# Antibody substitutions against a Planctomycetia SCP domain-containing protein

Our target is an SCP domain-containing protein from Planctomycetia: MSPCALVSLLLPCTVLSLPTPADEDTQFYLRLTEMEIVRCTNEERIRYGLSPLKVDLQLVESARDHGSWMAGRQTLQHTSAMVGENIAMGQATAAEAVRDWMNSPGHRANILNGTYTRIGVAAYVAPNGTIYWCQQFLY

We start from this antibody Fv, its heavy (HC) and light (LC) chains each numbered sequentially: VH: EVKLQESGGGLVQPGGSMKLSCVASGFDISDLWLSWVRQSPEKGLEWVAEIRDEFDNYATHYAESVKGKFIISRDDSKSRLYLQMNSLRAEDTGIYYCVLLNRNSPRFHYWGQGTSVTVSS VL: DIQLTQSPAFMAASPGEKVTITCSVSSSKIRYALHWYQQKSETSPKPWIYGASNLMSGVPVRFSGSGSGTSYSLTISSMEAEDAATYYCQQLYTLPRTFGGGTKLEIK

The two are predicted to dock like this:
Amino acid sequence: MSPCALVSLLLPCTVLSLPTPADEDTQFYLRLTEMEIVRCTNEERIRYGLSPLKVDLQLVESARDHGSWMAGRQTLQHTSAMVGENIAMGQATAAEAVRDWMNSPGHRANILNGTYTRIGVAAYVAPNGTIYWCQQFLY
Amino acid sequence: EVKLQESGGGLVQPGGSMKLSCVASGFDISDLWLSWVRQSPEKGLEWVAEIRDEFDNYATHYAESVKGKFIISRDDSKSRLYLQMNSLRAEDTGIYYCVLLNRNSPRFHYWGQGTSVTVSS
Amino acid sequence: DIQLTQSPAFMAASPGEKVTITCSVSSSKIRYALHWYQQKSETSPKPWIYGASNLMSGVPVRFSGSGSGTSYSLTISSMEAEDAATYYCQQLYTLPRTFGGGTKLEIK
Repeated sequence: MSPCALVSLLLPCTVLSLPTPADEDTQFYLRLTEMEIVRCTNEERIRYGLSPLKVDLQLVESARDHGSWMAGRQTLQHTSAMVGENIAMGQATAAEAVRDWMNSPGHRANILNGTYTRIGVAAYVAPNGTIYWCQQFLY
Repeated sequence: EVKLQESGGGLVQPGGSMKLSCVASGFDISDLWLSWVRQSPEKGLEWVAEIRDEFDNYATHYAESVKGKFIISRDDSKSRLYLQMNSLRAEDTGIYYCVLLNRNSPRFHYWGQGTSVTVSS
Repeated sequence: DIQLTQSPAFMAASPGEKVTITCSVSSSKIRYALHWYQQKSETSPKPWIYGASNLMSGVPVRFSGSGSGTSYSLTISSMEAEDAATYYCQQLYTLPRTFGGGTKLEIK
């Protein structure tokens, strides 16, 4: 299983892996890094016997608003929205961010929460080059 | 059955202080976001303050109208939420509710019975 | 601050009549964080509908919630006497957490 090995892509991502029209719309709306956060997150959920989360476009907008705010202020701080949330700064890849969340009990509990069905994600590069990562969850 | 009971309300003069307490019987509050909401005929329902759980480093937030006057706090080992109210004014008069919410499961959402606060000379 | 404007402020309905209460919101970003409460005289507000459209446990199926963007509604398909109450909307998307002004619903 080498899902994160495709992050360095020698060719454009193939759309042949897209399962439905809603997933196609989601793929075209999401940036590549955001797609990788979703993919790595759902791989962990499937490993633990959970259903994959569906991308919710309003939650993506929420995660992007917050991620851009954190990067712009160079501040790691949770959103005020009533959502489940994992944030991080400094990881170079989505796979690294998800791995670090899975190694932290509170963050892992969010990823493995069986009551969540939806996910929104974002990543932004701050002026100093640091990447800020955000994922948000909803039931 | 979840039971929330506020206490500590009553009559207080302008400029005075008062501390409200809320006890959550029958469950662990440690993973909940906790808040105070007040209600008056003039302003309706008004969010006052919130305190988050350990995952959010117990972050606190206040309505602008009470910032600097009120202090929200929690004691998870006693299943209690508090509101210290200082420099009270007539505009702070109302019924004060404690509110418990699980940000991860919005069905887990409870309001207390309320305690009355009257700021009057 | 996100403003929530409820309309009407007051209405009365006969038994069996369809009731619709609206909540207009100054931001289009709040659908999943829009909640409804029912309050009867001398009692605290009760959570009623969460996430715009999901009924709390024990809420009769004649209630429904709908909406998106800046416009949300609570609907009672067939008014019953026990539904007489004041209904409030609230957003939990951002600080400060704001409520609508309420809609007082009476039985005719």

Every structure and binding verdict here comes from computation, not measurement.

## HC R52→L and LC Y32→F

With HC R52→L and LC Y32→F, the binder's predicted hold on the target is essentially unchanged. Leucine cannot make the arginine's hydrogen bond to the backbone of target T79. Phenylalanine gives up the tyrosine's hydrogen bond to target S62, but still lies against the target's hydrophobic L59, V83 and L138. The starting design remains the current lead.

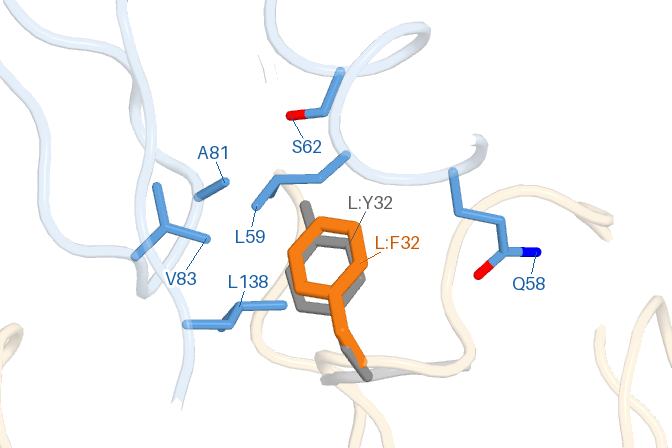
LC Y32→F among target Q58, L59, S62, A81, V83 and L138, with the old side chain gray, the new one orange and the target blue. Each close-up shows one of several predicted models, with close polar atoms joined by dashes; a bond that most other predictions lack is treated as absent in the text.

## LC R97→Y

The binder bearing LC R97→Y is predicted to engage the target about as tightly as the current lead does. Tyrosine preserves the hydrogen bond to the target's S80 backbone and adds packing against S80 and M82. Meanwhile HC N104 loses its bond to target Y116, so gains and losses may cancel. We keep the arginine.

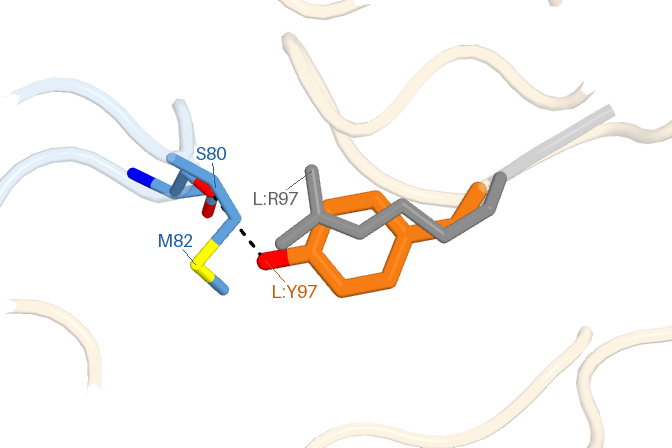
LC R97→Y beside target S80 and M82.

## HC L101→R and LC Y32→F

Next we compare the mutant carrying HC L101→R and LC Y32→F with the current lead, and its predicted binding is better. In CDR-H3, arginine leans on target M82 as leucine did. In CDR-L1, phenylalanine again trades the bond to target S62 for packing, and now reaches A81. A plain ring plausibly suits this largely nonpolar patch, though we cannot divide the credit. Both substitutions go forward.

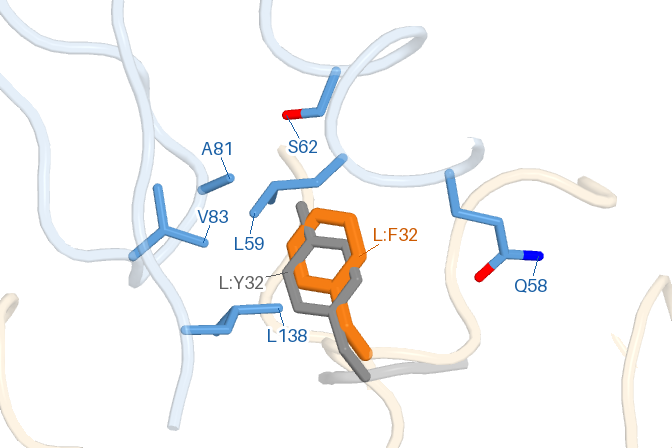
LC Y32→F with target Q58, L59, S62, A81, V83 and L138.

## HC R52→G and HC R101→L

With HC R52→G and HC R101→L, the modelled grip loosens. Glycine has no side chain to replace the hydrogen bonds to target S80 and the H78 backbone, and HC W33 loses touch with H78. Leucine 101 still meets target M82. The missing bonds may matter, but our first mutant lost this arginine without a net penalty. We keep neither substitution.

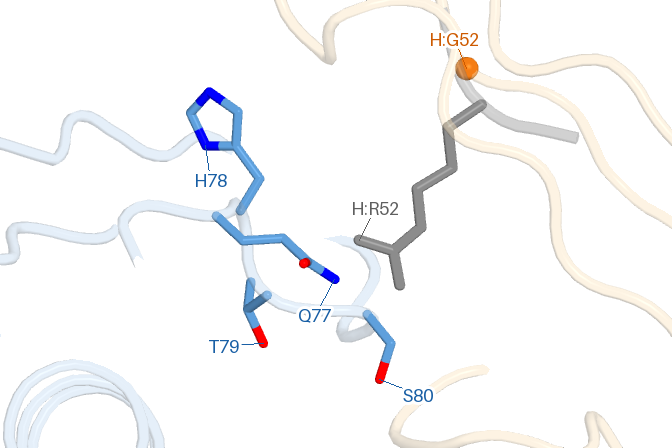
HC R52→G near target Q77, H78, T79 and S80.

## LC T94→F

The binder bearing LC T94→F is expected to engage the target far less tightly than the current lead does. This CDR-L3 threonine only grazes target S80, and phenylalanine finds no stable contact. The binder shifts, and LC K29 loses its salt bridge to target D65. Perhaps the bulky ring unsettles the loop in this setting. The current lead stands.

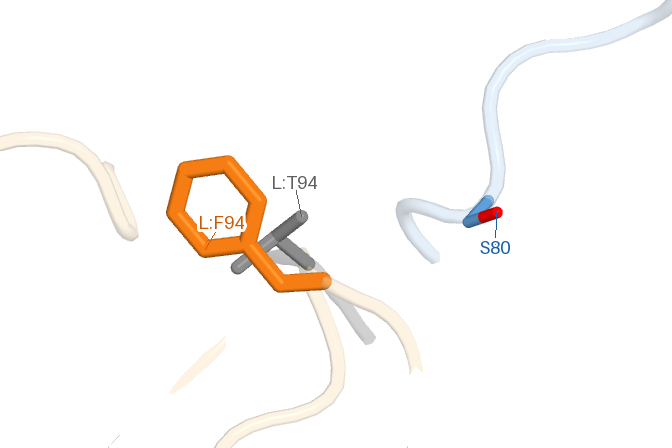
LC T94→F near target S80.

## LC T94→F and LC L95→Y

Now we set the mutant with LC T94→F and LC L95→Y against the current lead, and its computed binding is better. F94 just brushes target S80, while Y95 rests on it as leucine did. LC R31 takes over the salt bridge to target D65 from LC K29, and settles against target E61 and S62.

Notice that only Y95 separates this mutant from the previous one, so alongside F94 the tyrosine makes the difference. Its broad ring may seat the loop better. We adopt both.

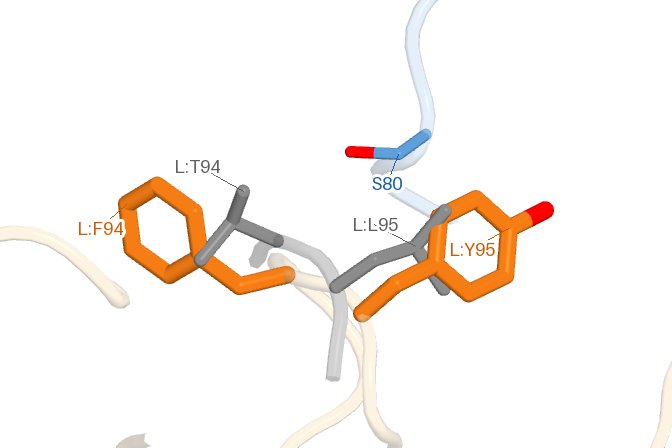
LC L95→Y and LC T94→F beside target S80.

## HC R101→L and HC R103→K

With HC R101→L and HC R103→K, the predicted hold tightens. Position 101 returns to leucine, still against target M82. The arginine at 103 has a salt bridge to target E85 and hydrogen bonds to H78 and the T79 and V83 backbones. Lysine gives these up and simply lies along M82 and V83.

The binder repositions, and HC R52 now bonds to the target's T79 and S80 backbones. The new fit may outweigh the lost polar contacts. This pair enters the current lead.

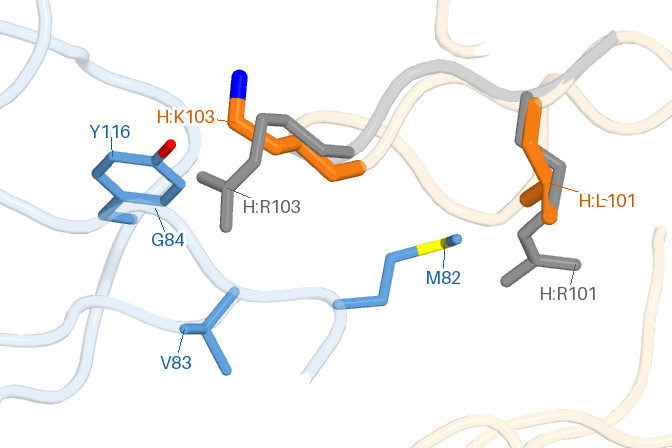
HC R103→K and HC R101→L near target M82, V83, G84 and Y116, with the old binder laid onto the new pose.

## HC F55→L and LC Y95→L

The binder bearing HC F55→L and LC Y95→L is predicted to engage the target much less tightly than the current lead does. In CDR-H2, F55 spans target H78, G106 and H107, whereas leucine reaches only G106. LC L95 still touches target S80, but HC R52 and LC Y93 lose hydrogen bonds to that serine. Losing either ring could be responsible, and we retain both.

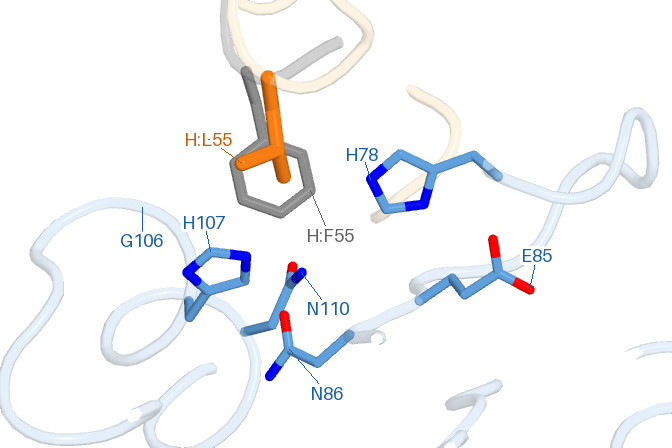
HC F55→L with target H78, E85, N86, G106, H107 and N110.

## LC R31→G and LC F94→L

We weigh the mutant with LC R31→G and LC F94→L against the current lead, and its predicted binding is worse. R31 lies along a target helix, pairing its positive charge with E61 and D65. Glycine forfeits those salt bridges and scarcely reaches target Q58. Position 94 stays marginal either way, so the arginine is the likelier loss. Neither substitution stays.

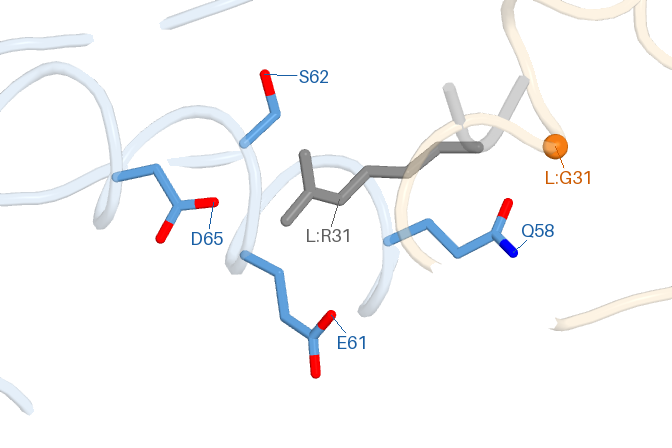
LC R31→G facing target Q58, E61, S62 and D65.

## LC G51→S and LC Y93→K

With LC G51→S and LC Y93→K, the modelled hold loosens sharply. Position 51 only skims the target, before and after. Y93, though, links the target's helix and loop, bonding to S62 and packing against S62 and A81. Lysine retains just a backbone hydrogen bond to target S80. Losing that link probably hurts, and we discard the pair.

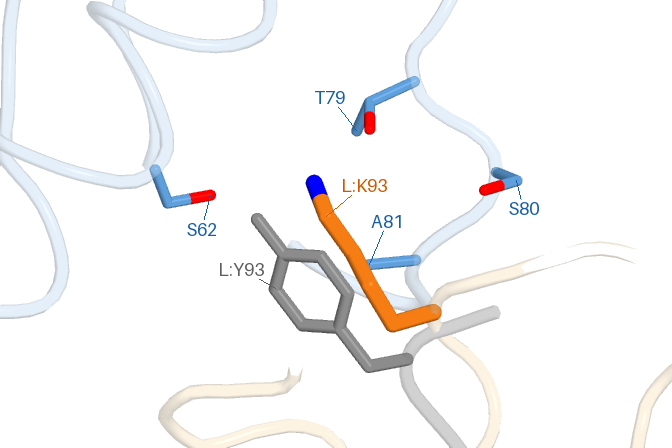
LC Y93→K near target S62, T79, S80 and A81.

## HC R52→Q and LC F94→S

The binder bearing HC R52→Q and LC F94→S is expected to engage the target far less tightly than the current lead does. The shorter glutamine drops the bonds to the target's T79 and S80 backbones. Serine, like phenylalanine, hardly meets S80, yet LC R31 loses its salt bridge to target E61. Either substitution might disturb the fit, and neither goes forward.

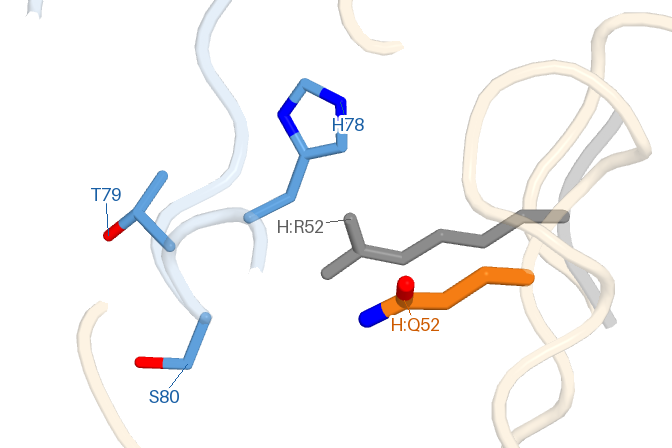
HC R52→Q beside target H78, T79 and S80.

## HC K103→E and LC Y50→G

We compare the mutant carrying HC K103→E and LC Y50→G with the current lead, and its computed binding is about equivalent. Glutamate lies against target M82 and V83 as lysine does, suggesting that positive charge is not essential here. Glycine removes the framework tyrosine's contact with target Y139, while HC N104 gains a possibly compensating bond to target N113. The current lead stays.

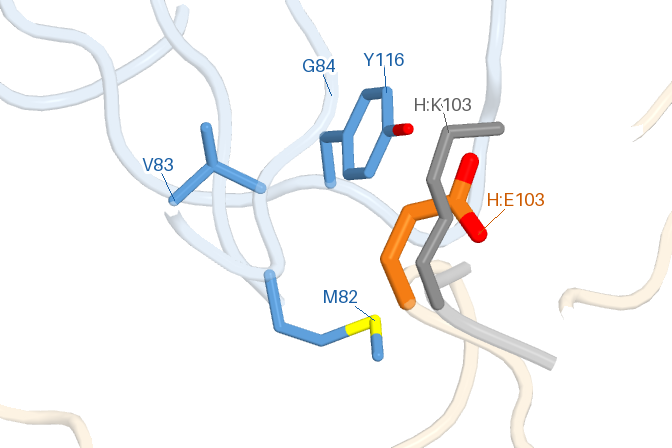
HC K103→E near target M82, V83, G84 and Y116.

## HC P106→N and LC G51→S

With HC P106→N and LC G51→S, the predicted grip weakens. Proline offers a rigid, nonpolar surface to target Y139, and asparagine loses that contact. Serine 51 makes no lasting contact, and neighboring LC Y50 also leaves Y139. Poorer packing around this target ring may explain the result, although HC N104 moves against it. We leave both out.

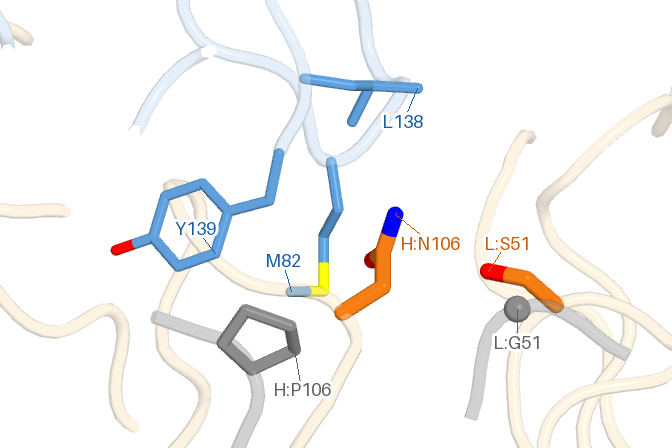
HC P106→N and LC G51→S near target M82, L138 and Y139.

## LC A52→T

The binder bearing LC A52→T is predicted to engage the target more tightly than the current lead does. Neither residue at this CDR-L2 position makes steady contact with the target. Elsewhere, packing appears between HC D56 and target H78, LC F32 and target Q58, and LC L92 and target M82. The effect looks indirect, and the contacts don't reveal its cause. We carry the threonine forward.

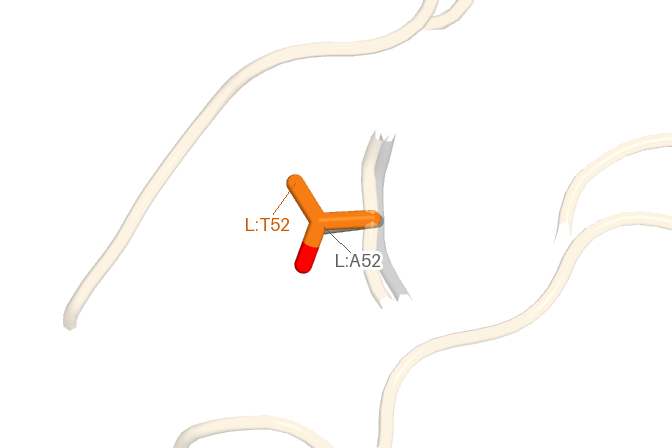
LC A52→T, with no target residue close enough to draw.

## LC L92→V and LC Y93→L

Against the current lead, the mutant with LC L92→V and LC Y93→L has far worse predicted binding. Both positions preserve their backbone hydrogen bonds to the target's S80–M82 stretch, and valine still touches M82. But leucine 93 loses the tyrosine's bond and packing with target S62. Backbone pairing alone seems insufficient, so we keep the original residues.

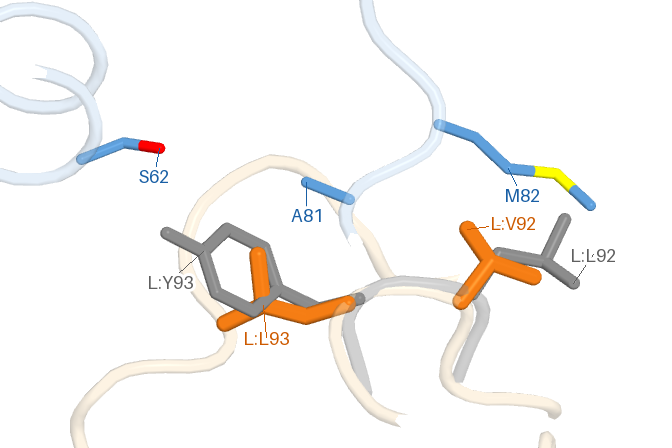
LC Y93→L and LC L92→V with target S62, A81 and M82.

## HC K103→R and LC Y95→L

With HC K103→R and LC Y95→L, the computed hold loosens greatly. Arginine touches target M82 but not V83, and does not recover its earlier polar network. Leucine still meets target S80, while HC R52 loses its bond there. That also happened in the earlier Y95→L mutant, which points toward the tyrosine without isolating it. We take neither substitution.

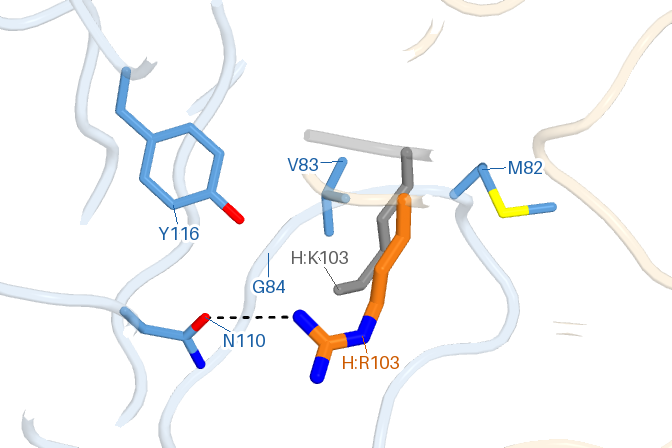
HC K103→R near target M82, V83, G84, N110 and Y116.

## LC F32→I and LC Y50→W

The binder bearing LC F32→I and LC Y50→W is predicted to engage the target much less tightly than the current lead does. Isoleucine keeps the hydrophobic contacts but misses target S62, and tryptophan sits against target Y139 as tyrosine did. The binder shifts, pulling HC R52 off the target's T79 and S80 backbones. Shape may matter as much as hydrophobicity here. The current lead stands.

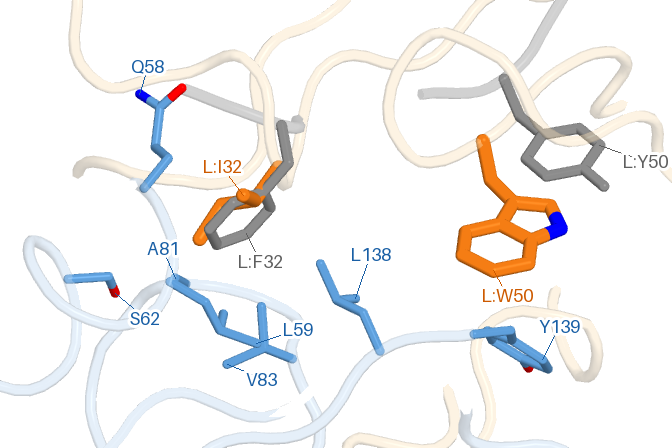
LC F32→I and LC Y50→W among target Q58, L59, S62, A81, V83, L138 and Y139.

## What this target wants

Our best design is the one completed by LC A52→T: VH: EVKLQESGGGLVQPGGSMKLSCVASGFDISDLWLSWVRQSPEKGLEWVAEIRDEFDNYATHYAESVKGKFIISRDDSKSRLYLQMNSLRAEDTGIYYCVLLNKNSPRFHYWGQGTSVTVSS VL: DIQLTQSPAFMAASPGEKVTITCSVSSSKIRFALHWYQQKSETSPKPWIYGTSNLMSGVPVRFSGSGSGTSYSLTISSMEAEDAATYYCQQLYFYPRTFGGGTKLEIK

It also carries HC R103→K, LC Y32→F, LC T94→F and LC L95→Y. Its interface is modelled with confidence, and its predicted binding is far better than at the start.

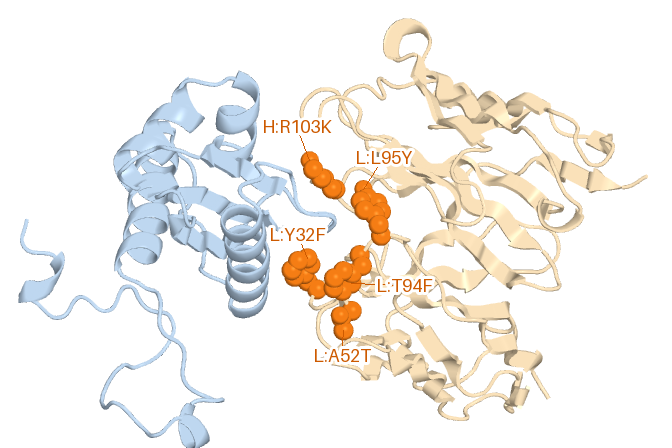
The final complex, target pale blue and binder pale orange, with side chains that differ from the start as orange spheres.

So what do the predictions favor? Most substitutions came in pairs, so read these as tendencies.

At the target's H78–V83 loop, they favor backbone hydrogen bonds from HC R52 and LC L92, Y93 and R97. They favor nonpolar surface around target M82, from HC W33, HC L101, LC L92 and the stem of HC K103. Aromatic rings suit the flanks: HC F55 against the target's histidines, and LC Y95 against target S80, especially alongside LC F94.

Along the target's Q58–D65 helix, they favor positive charge at LC 31 facing E61 and D65, tyrosine at LC 93 reaching S62, and phenylalanine at LC 32 covering L59 and nearby V83 and L138. Proline at HC 106 suits target Y139, and threonine is favored at LC 52, away from the interface.

They argue against swapping those rings for aliphatic side chains, stripping the charge from LC 31, or adding bulk at LC 94 alone. Shortening HC R52 never comes with a gain, and neither does serine at LC 51.